The target was the N-terminal cyclin domain of Drosophila melanogaster G2/mitotic-specific cyclin-A.

Target sequence: DILEYFRESEKKHRPKPLYMRRQKDISHNMRSILIDWLVEVSEEYKLDTETLYLSVFYLDRFLSQMAVVRSKLQLVGTAAMYIAAKYEEIYPPEVGEFVFLTDDSYTKAQVLRMEQVILKILSFDLC

Starting nanobody sequence: DVQLVESGGGLVQPGGSLRLSCAASGFTFGARYMGWFRQAPGKEREFIGAITAFGGRPFYAISEKGRFTISRDNSKNTLYLQMNSLRPEDTAVYYCAKASGIFPFSESDYDYWGQGTLVTVSS

The two are predicted to dock like this:
Amino acid sequence: DILEYFRESEKKHRPKPLYMRRQKDISHNMRSILIDWLVEVSEEYKLDTETLYLSVFYLDRFLSQMAVVRSKLQLVGTAAMYIAAKYEEIYPPEVGEFVFLTDDSYTKAQVLRMEQVILKILSFDLC
Amino acid sequence: DVQLVESGGGLVQPGGSLRLSCAASGFTFGARYMGWFRQAPGKEREFIGAITAFGGRPFYAISEKGRFTISRDNSKNTLYLQMNSLRPEDTAVYYCAKASGIFPFSESDYDYWGQGTLVTVSS
């Protein structure tokens, strides 16, 4: 199973990123938990493995630029996957589906607002 | 109305086994991380472990020594705790709890709790 391989590969081969030394409220373990959740979401919605990879890429780019409190980490991950799905999926889930998956931990407005912040960070990170 | 109802507690001899159940209602059970805690008399509530959403991968407190197994059956909206090789120090009220997010490490990470079921391990 390619999703199991990805999950195991991330755990085994992921170096401790430099940006985690600058994060005050989140840890490498919390990133791993979030990624495990994103894998579960991708399996539930049968998303392409490229969508999952892109989600993690967007998440890591964002975390390299922005300090995040733990209460917002899942929001960042949720919005990152929403962006990735719109780019990679033929039939991407609606934002409301992503809100549902967090069990309403965040509102639709919060996810859409975080999406805009992430997109802005990504456009400035053209190098 | 979120409700969590534990069952399966009782008196068991040392070395025995017991399976606890937690019936859940009032929320989308399969979308939520769930946890098990226990509270021995006169002690603070202690985290046992949790299980992730959907198909569910369990994880346990560092102090857990592999005698307990957490599982879920989403078709029945039920959380389970299988306890083996029970010892008198396992005597406690056992609680199931609904996590408020995906970082379910302490009491404050859970927003709804069951009433508890008593497990007594004694000769």

The structures were modeled, so every effect on binding described here is a prediction rather than a measurement.

Round 1 made A31L in the binder's CDR1 (numbering is sequential along each chain), where Ala31 only grazed target Leu101. Predicted affinity rose, and the mutant became the parent sequence. Leu31 lay against target Phe100, Leu101 and Asp103. Its longer side chain probably covered this partly hydrophobic patch well enough to outweigh contacts lost by binder Thr28, Lys98 and Ser100.

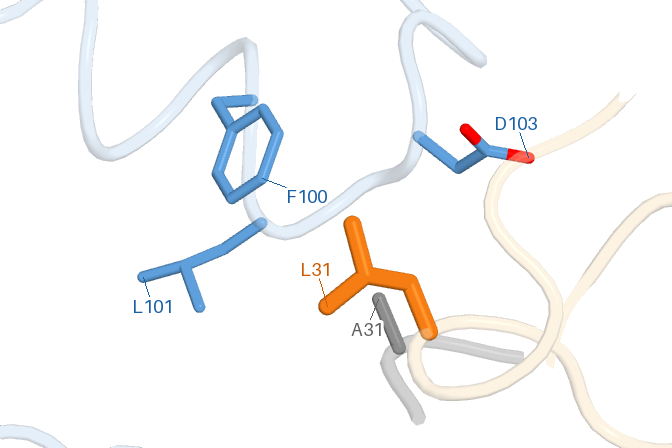
A31L, with the old side chain in gray, the new one in orange, and target Phe100, Leu101 and Asp103 in blue. Only one of the repeated predictions is pictured each time, with dashes for its possible hydrogen bonds; the description keeps to bonds found in a majority of the models.

Round 2 tried R32H/F54I/F103E. Arg32 had a salt bridge to target Asp103 and hydrogen bonds nearby, Phe54 rested on target Glu40, Val41, Glu44 and Leu101, and Phe103 sat against target Met30, Ile33 and Leu73. Predicted affinity fell sharply. No reliable pose emerged, so the new contacts were unknown. Putting a charge on a hydrophobic patch and removing a salt bridge were both plausible causes.

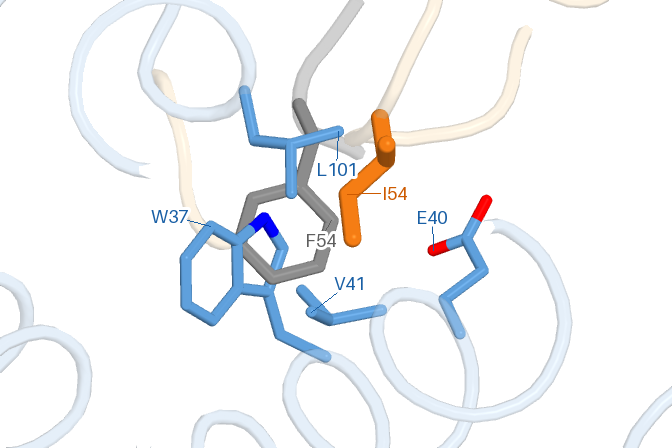
F54I near target Trp37, Glu40, Val41 and Leu101, with the old binder laid onto the new pose.

Round 3 introduced G30R/F54K/S100H. Gly30 had no lasting contact, Phe54 lay beside target Glu40 and Glu44, and Ser100 brushed target Ser105. The variant came out ahead in the prediction and was kept. Arg30 and Lys54 both formed salt bridges with target Glu44, while His100 met target Asp103 and hydrogen-bonded to its backbone. Positive charge likely suited the acidic helix, though no mutation could be credited alone.

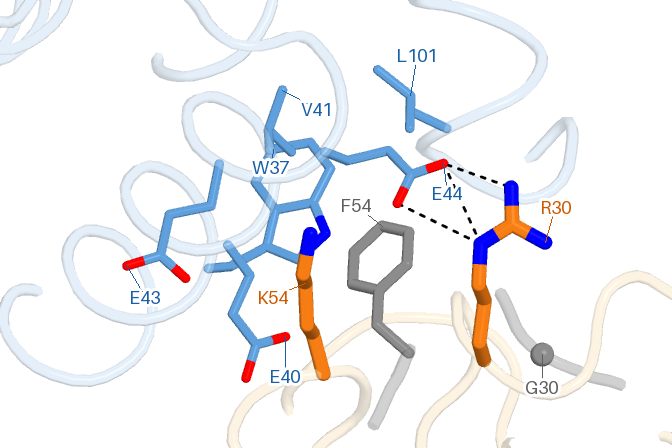
F54K and G30R near target Glu40, Glu43 and Glu44.

In round 4, Y33W/G55L changed a tyrosine that leaned on target Trp37 and a glycine whose backbone hydrogen-bonded to target Glu40. Predicted affinity increased slightly, and both mutations were carried forward. Trp33 touched target Ile33 and Trp37 and hydrogen-bonded to Glu40. Leu55 kept the backbone bond and settled against target Val39 and Glu40. The larger side chains may have buried a little more of the helix.

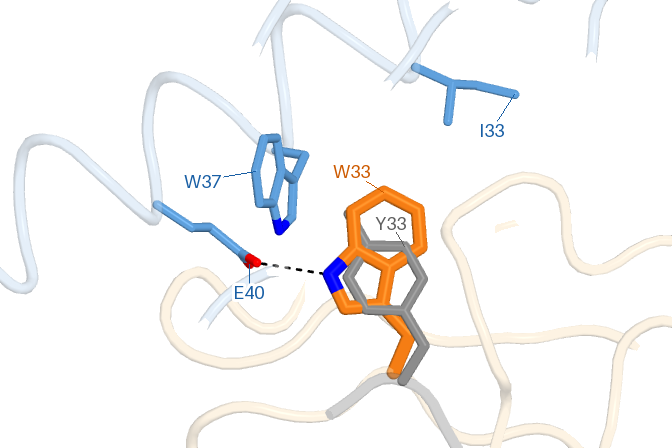
Y33W beside target Ile33, Trp37 and Glu40.

Round 5 tested R32L/W33I/R57H. Arg32 paired with target Asp103 and hydrogen-bonded to the backbone of Phe100 and Leu101, Trp33 held its new helix contacts, and Arg57 paired with target Asp36. The result was a large decrease in predicted affinity. Leu32 still touched target Asp103 but made no polar bonds, binder Ile33 hardly reached the helix, and His57 offered hydrogen bonds to target Arg7 and Asp36. These probably could not replace the salt bridges and aromatic packing.

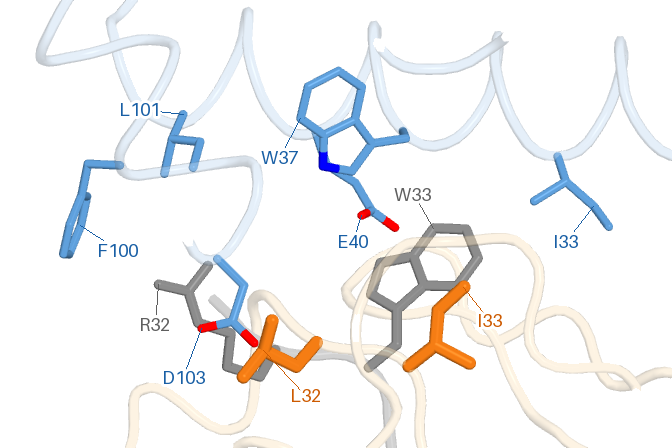
R32L and W33I with target Ile33, Trp37, Glu40, Phe100, Leu101 and Asp103.

Round 6 made A53Y/H100G. The backbone of Ala53 hydrogen-bonded to target Glu40, and His100 rested on target Asp103. This pair came out far behind in the prediction. Tyr53 pressed against target Trp37 and Glu40, and Gly100 made a backbone hydrogen bond to target Ser105. The pose shifted, costing binder Leu31 and Arg32 their contacts with target Phe100. The tyrosine may have been too bulky, although losing the histidine could also have mattered.

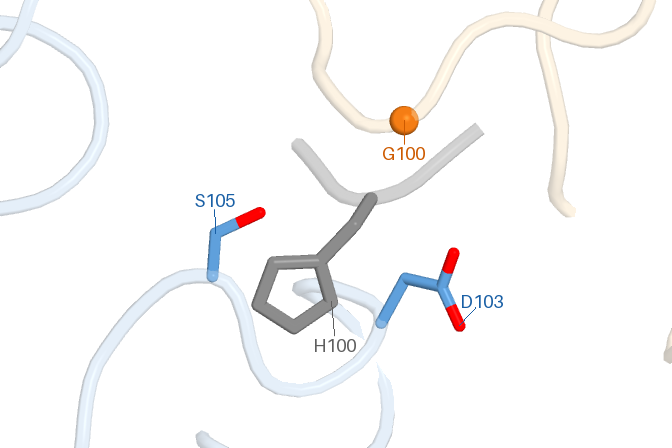
H100G beside target Asp103 and Ser105.

Round 7, R30S/K54L, replaced both residues that formed salt bridges with target Glu44. Predicted affinity fell steeply. Ser30 found no stable partner, while Leu54 kept its backbone bond to target Glu40 and lay against Glu40 and Glu43. Since packing survived, the loss of charge pairing was the likely cause.

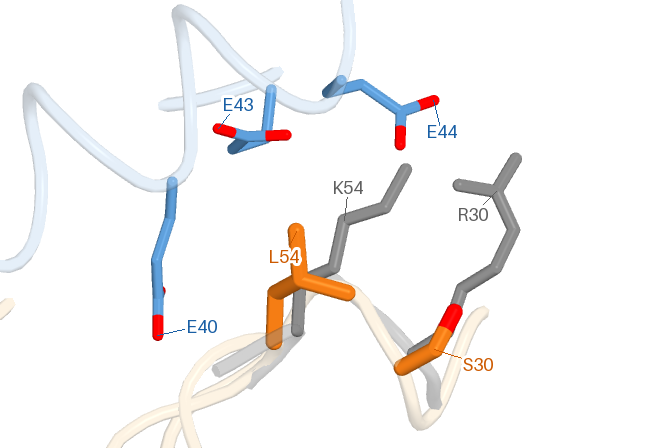
K54L and R30S near target Glu40, Glu43 and Glu44.

In round 8, K54F/L55R altered Lys54, which paired with target Glu44, and Leu55, which covered target Val39 and Glu40. Predicted affinity decreased. Phe54 contacted target Glu40, Val41 and Glu44, and Arg55 formed salt bridges with Glu40 and Glu43. However, the pose moved and binder Arg32 lost its hydrogen bonds to the target backbone. Where the positive charge sat seemed to matter, since the net charge was the same.

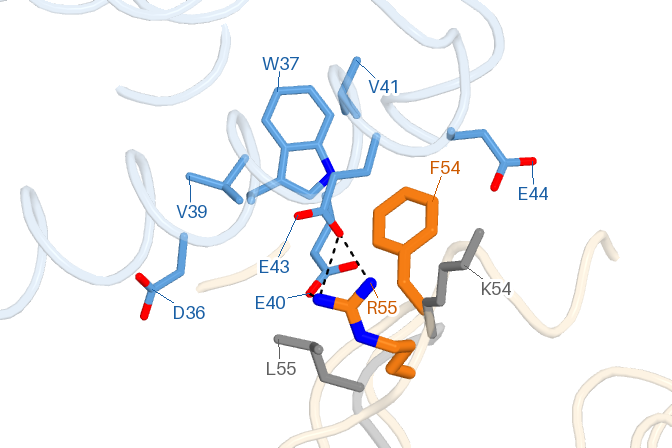
K54F and L55R with target Val39, Glu40, Val41, Glu43 and Glu44.

Round 9 tried W33Y/F105G. Trp33 touched target Ile33, Trp37 and Glu40, and Phe105 also leaned on target Ile33. Predicted affinity was about level, so the parent sequence stayed. Tyr33 retained only the contact with target Trp37, Gly105 had no steady partner, and binder Arg57 lost its salt bridge. The contacts did not explain why these losses cost so little.

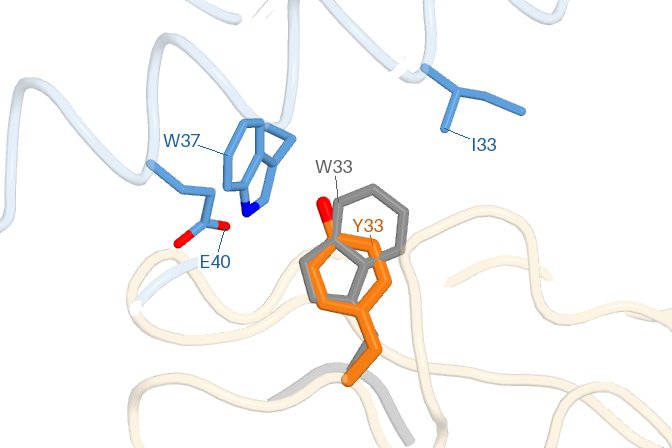
W33Y beside target Ile33, Trp37 and Glu40.

Round 10, W33Y/S106E, changed the same tryptophan along with a serine that made no lasting contact. Again the prediction hardly moved, and neither mutation was kept. Tyr33 rested on target Trp37, and Glu106 remained unengaged. Either aromatic residue appeared adequate at binder position 33.

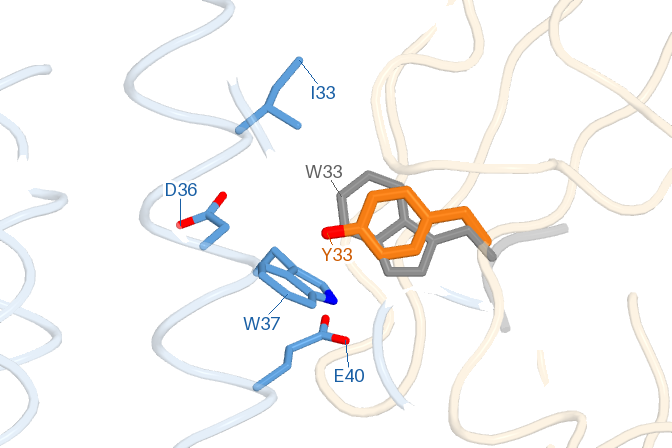
W33Y with target Ile33, Asp36, Trp37 and Glu40.

Round 11 tested D111N alone, at an aspartate close to the similarly charged target Asp103. Predicted affinity was essentially unchanged, and the parent sequence was retained. Asn111 only skimmed Asp103, and any repulsion it relieved had presumably been weak.

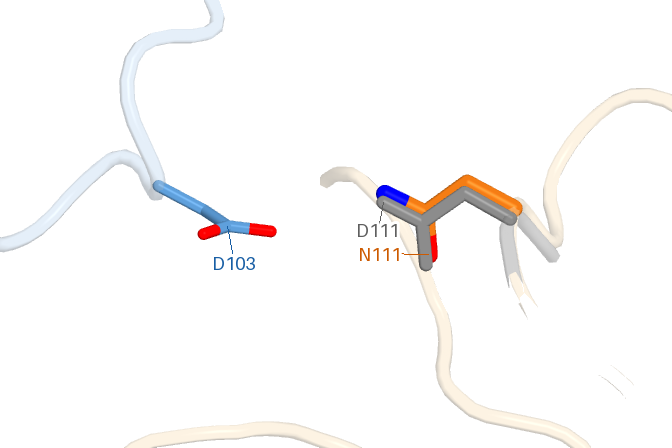
D111N near target Asp103.

Round 12 introduced A53G/F105Y, where Ala53 bonded through its backbone to target Glu40 and Phe105 lay on target Ile33. Predicted affinity rose, giving a new parent sequence. Gly53 preserved the backbone bond, and neighboring Lys54 now also packed against target Glu44. Tyr105 stayed on Ile33 and added a hydrogen bond to target Asn29. The hydroxyl, the extra room in CDR2, or both may have helped.

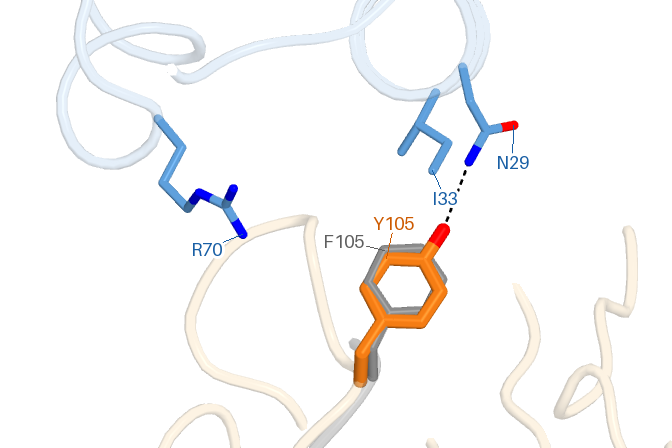
F105Y beside target Asn29, Ile33 and Arg70.

Round 13 made P104F/D111N. Pro104 had no stable contact, and Asp111 still sat near target Asp103. The pair came out ahead in the prediction and was adopted. Phe104 took over the contact with target Ile33 from binder Phe103, which now reached target Arg70, while Asn111 again only grazed Asp103. Because D111N alone had been neutral in an earlier parent sequence, the new hydrophobic ring was the likelier source of the gain.

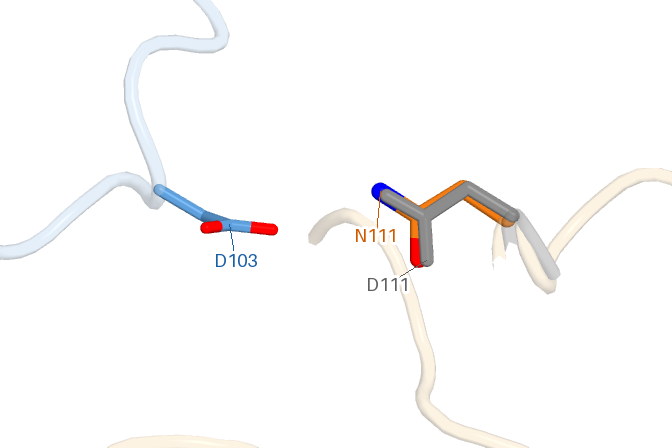
D111N beside target Asp103.

Round 14 tried A99Y/G101E. Ala99 lightly touched target Asp103, and Gly101 brushed target Gln74 and Ser105. Predicted affinity decreased greatly, and the pair was discarded. Neither new side chain made more than glancing contact, while binder His100, Phe103 and Phe104 lost their packing against target Asp103, Arg70 and Ile33, respectively. Added bulk or negative charge probably disturbed the seating of CDR3.

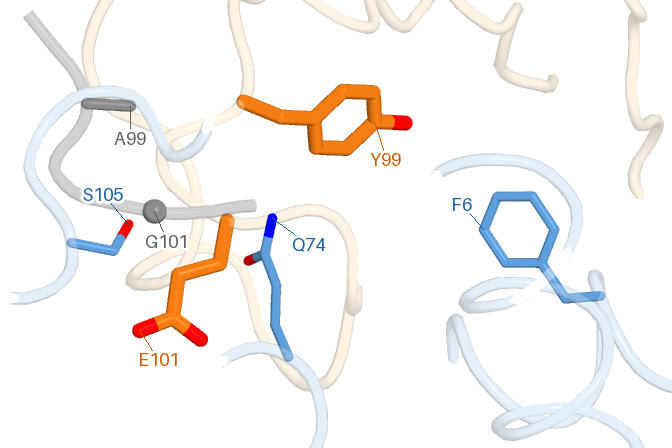
G101E and A99Y with target Phe6, Gln74 and Ser105.

The best design was the one from round 13, which carried G30R/A31L/Y33W/A53G/F54K/G55L/S100H/P104F/F105Y/D111N. Its modeled interface was confident, and its predicted affinity was far above that of the starting nanobody.

Final sequence: DVQLVESGGGLVQPGGSLRLSCAASGFTFRLRWMGWFRQAPGKEREFIGAITGKLGRPFYAISEKGRFTISRDNSKNTLYLQMNSLRPEDTAVYYCAKAHGIFFYSESDYNYWGQGTLVTVSS

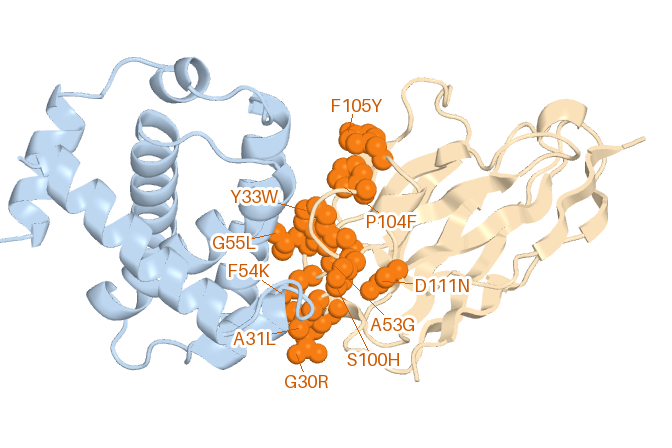
The whole final complex, with the target in pale blue, the binder in pale orange and the mutated side chains as orange spheres.

The predictions favored a binder that met the target's acids with well-placed positive charges: Arg30 and Lys54 at target Glu44, Arg57 at target Asp36, and Arg32 and Lys98 at target Asp103, which binder His100 also contacted. CDR2 residues 52 to 55 held target Glu40 through hydrogen bonds, mostly from their backbone.

They also favored hydrophobic and aromatic side chains beside those charges. These were leucine at binder position 31 against target Phe100 and Leu101, an aromatic ring at position 33 against target Trp37, and binder Ile102, Phe103 and Phe104 over the patch around target Met30, Ile33 and Leu34. Binder position 105 looked less important, since Tyr105 was not among the final model's contacts.

The predictions disfavored combinations that removed the salt bridges to target Glu44 or Asp103, put glutamate at binder position 101 or 103, or placed bulky rings at the small binder positions 53 and 99. Each of these changes came with other mutations, so its individual cost remained an inference.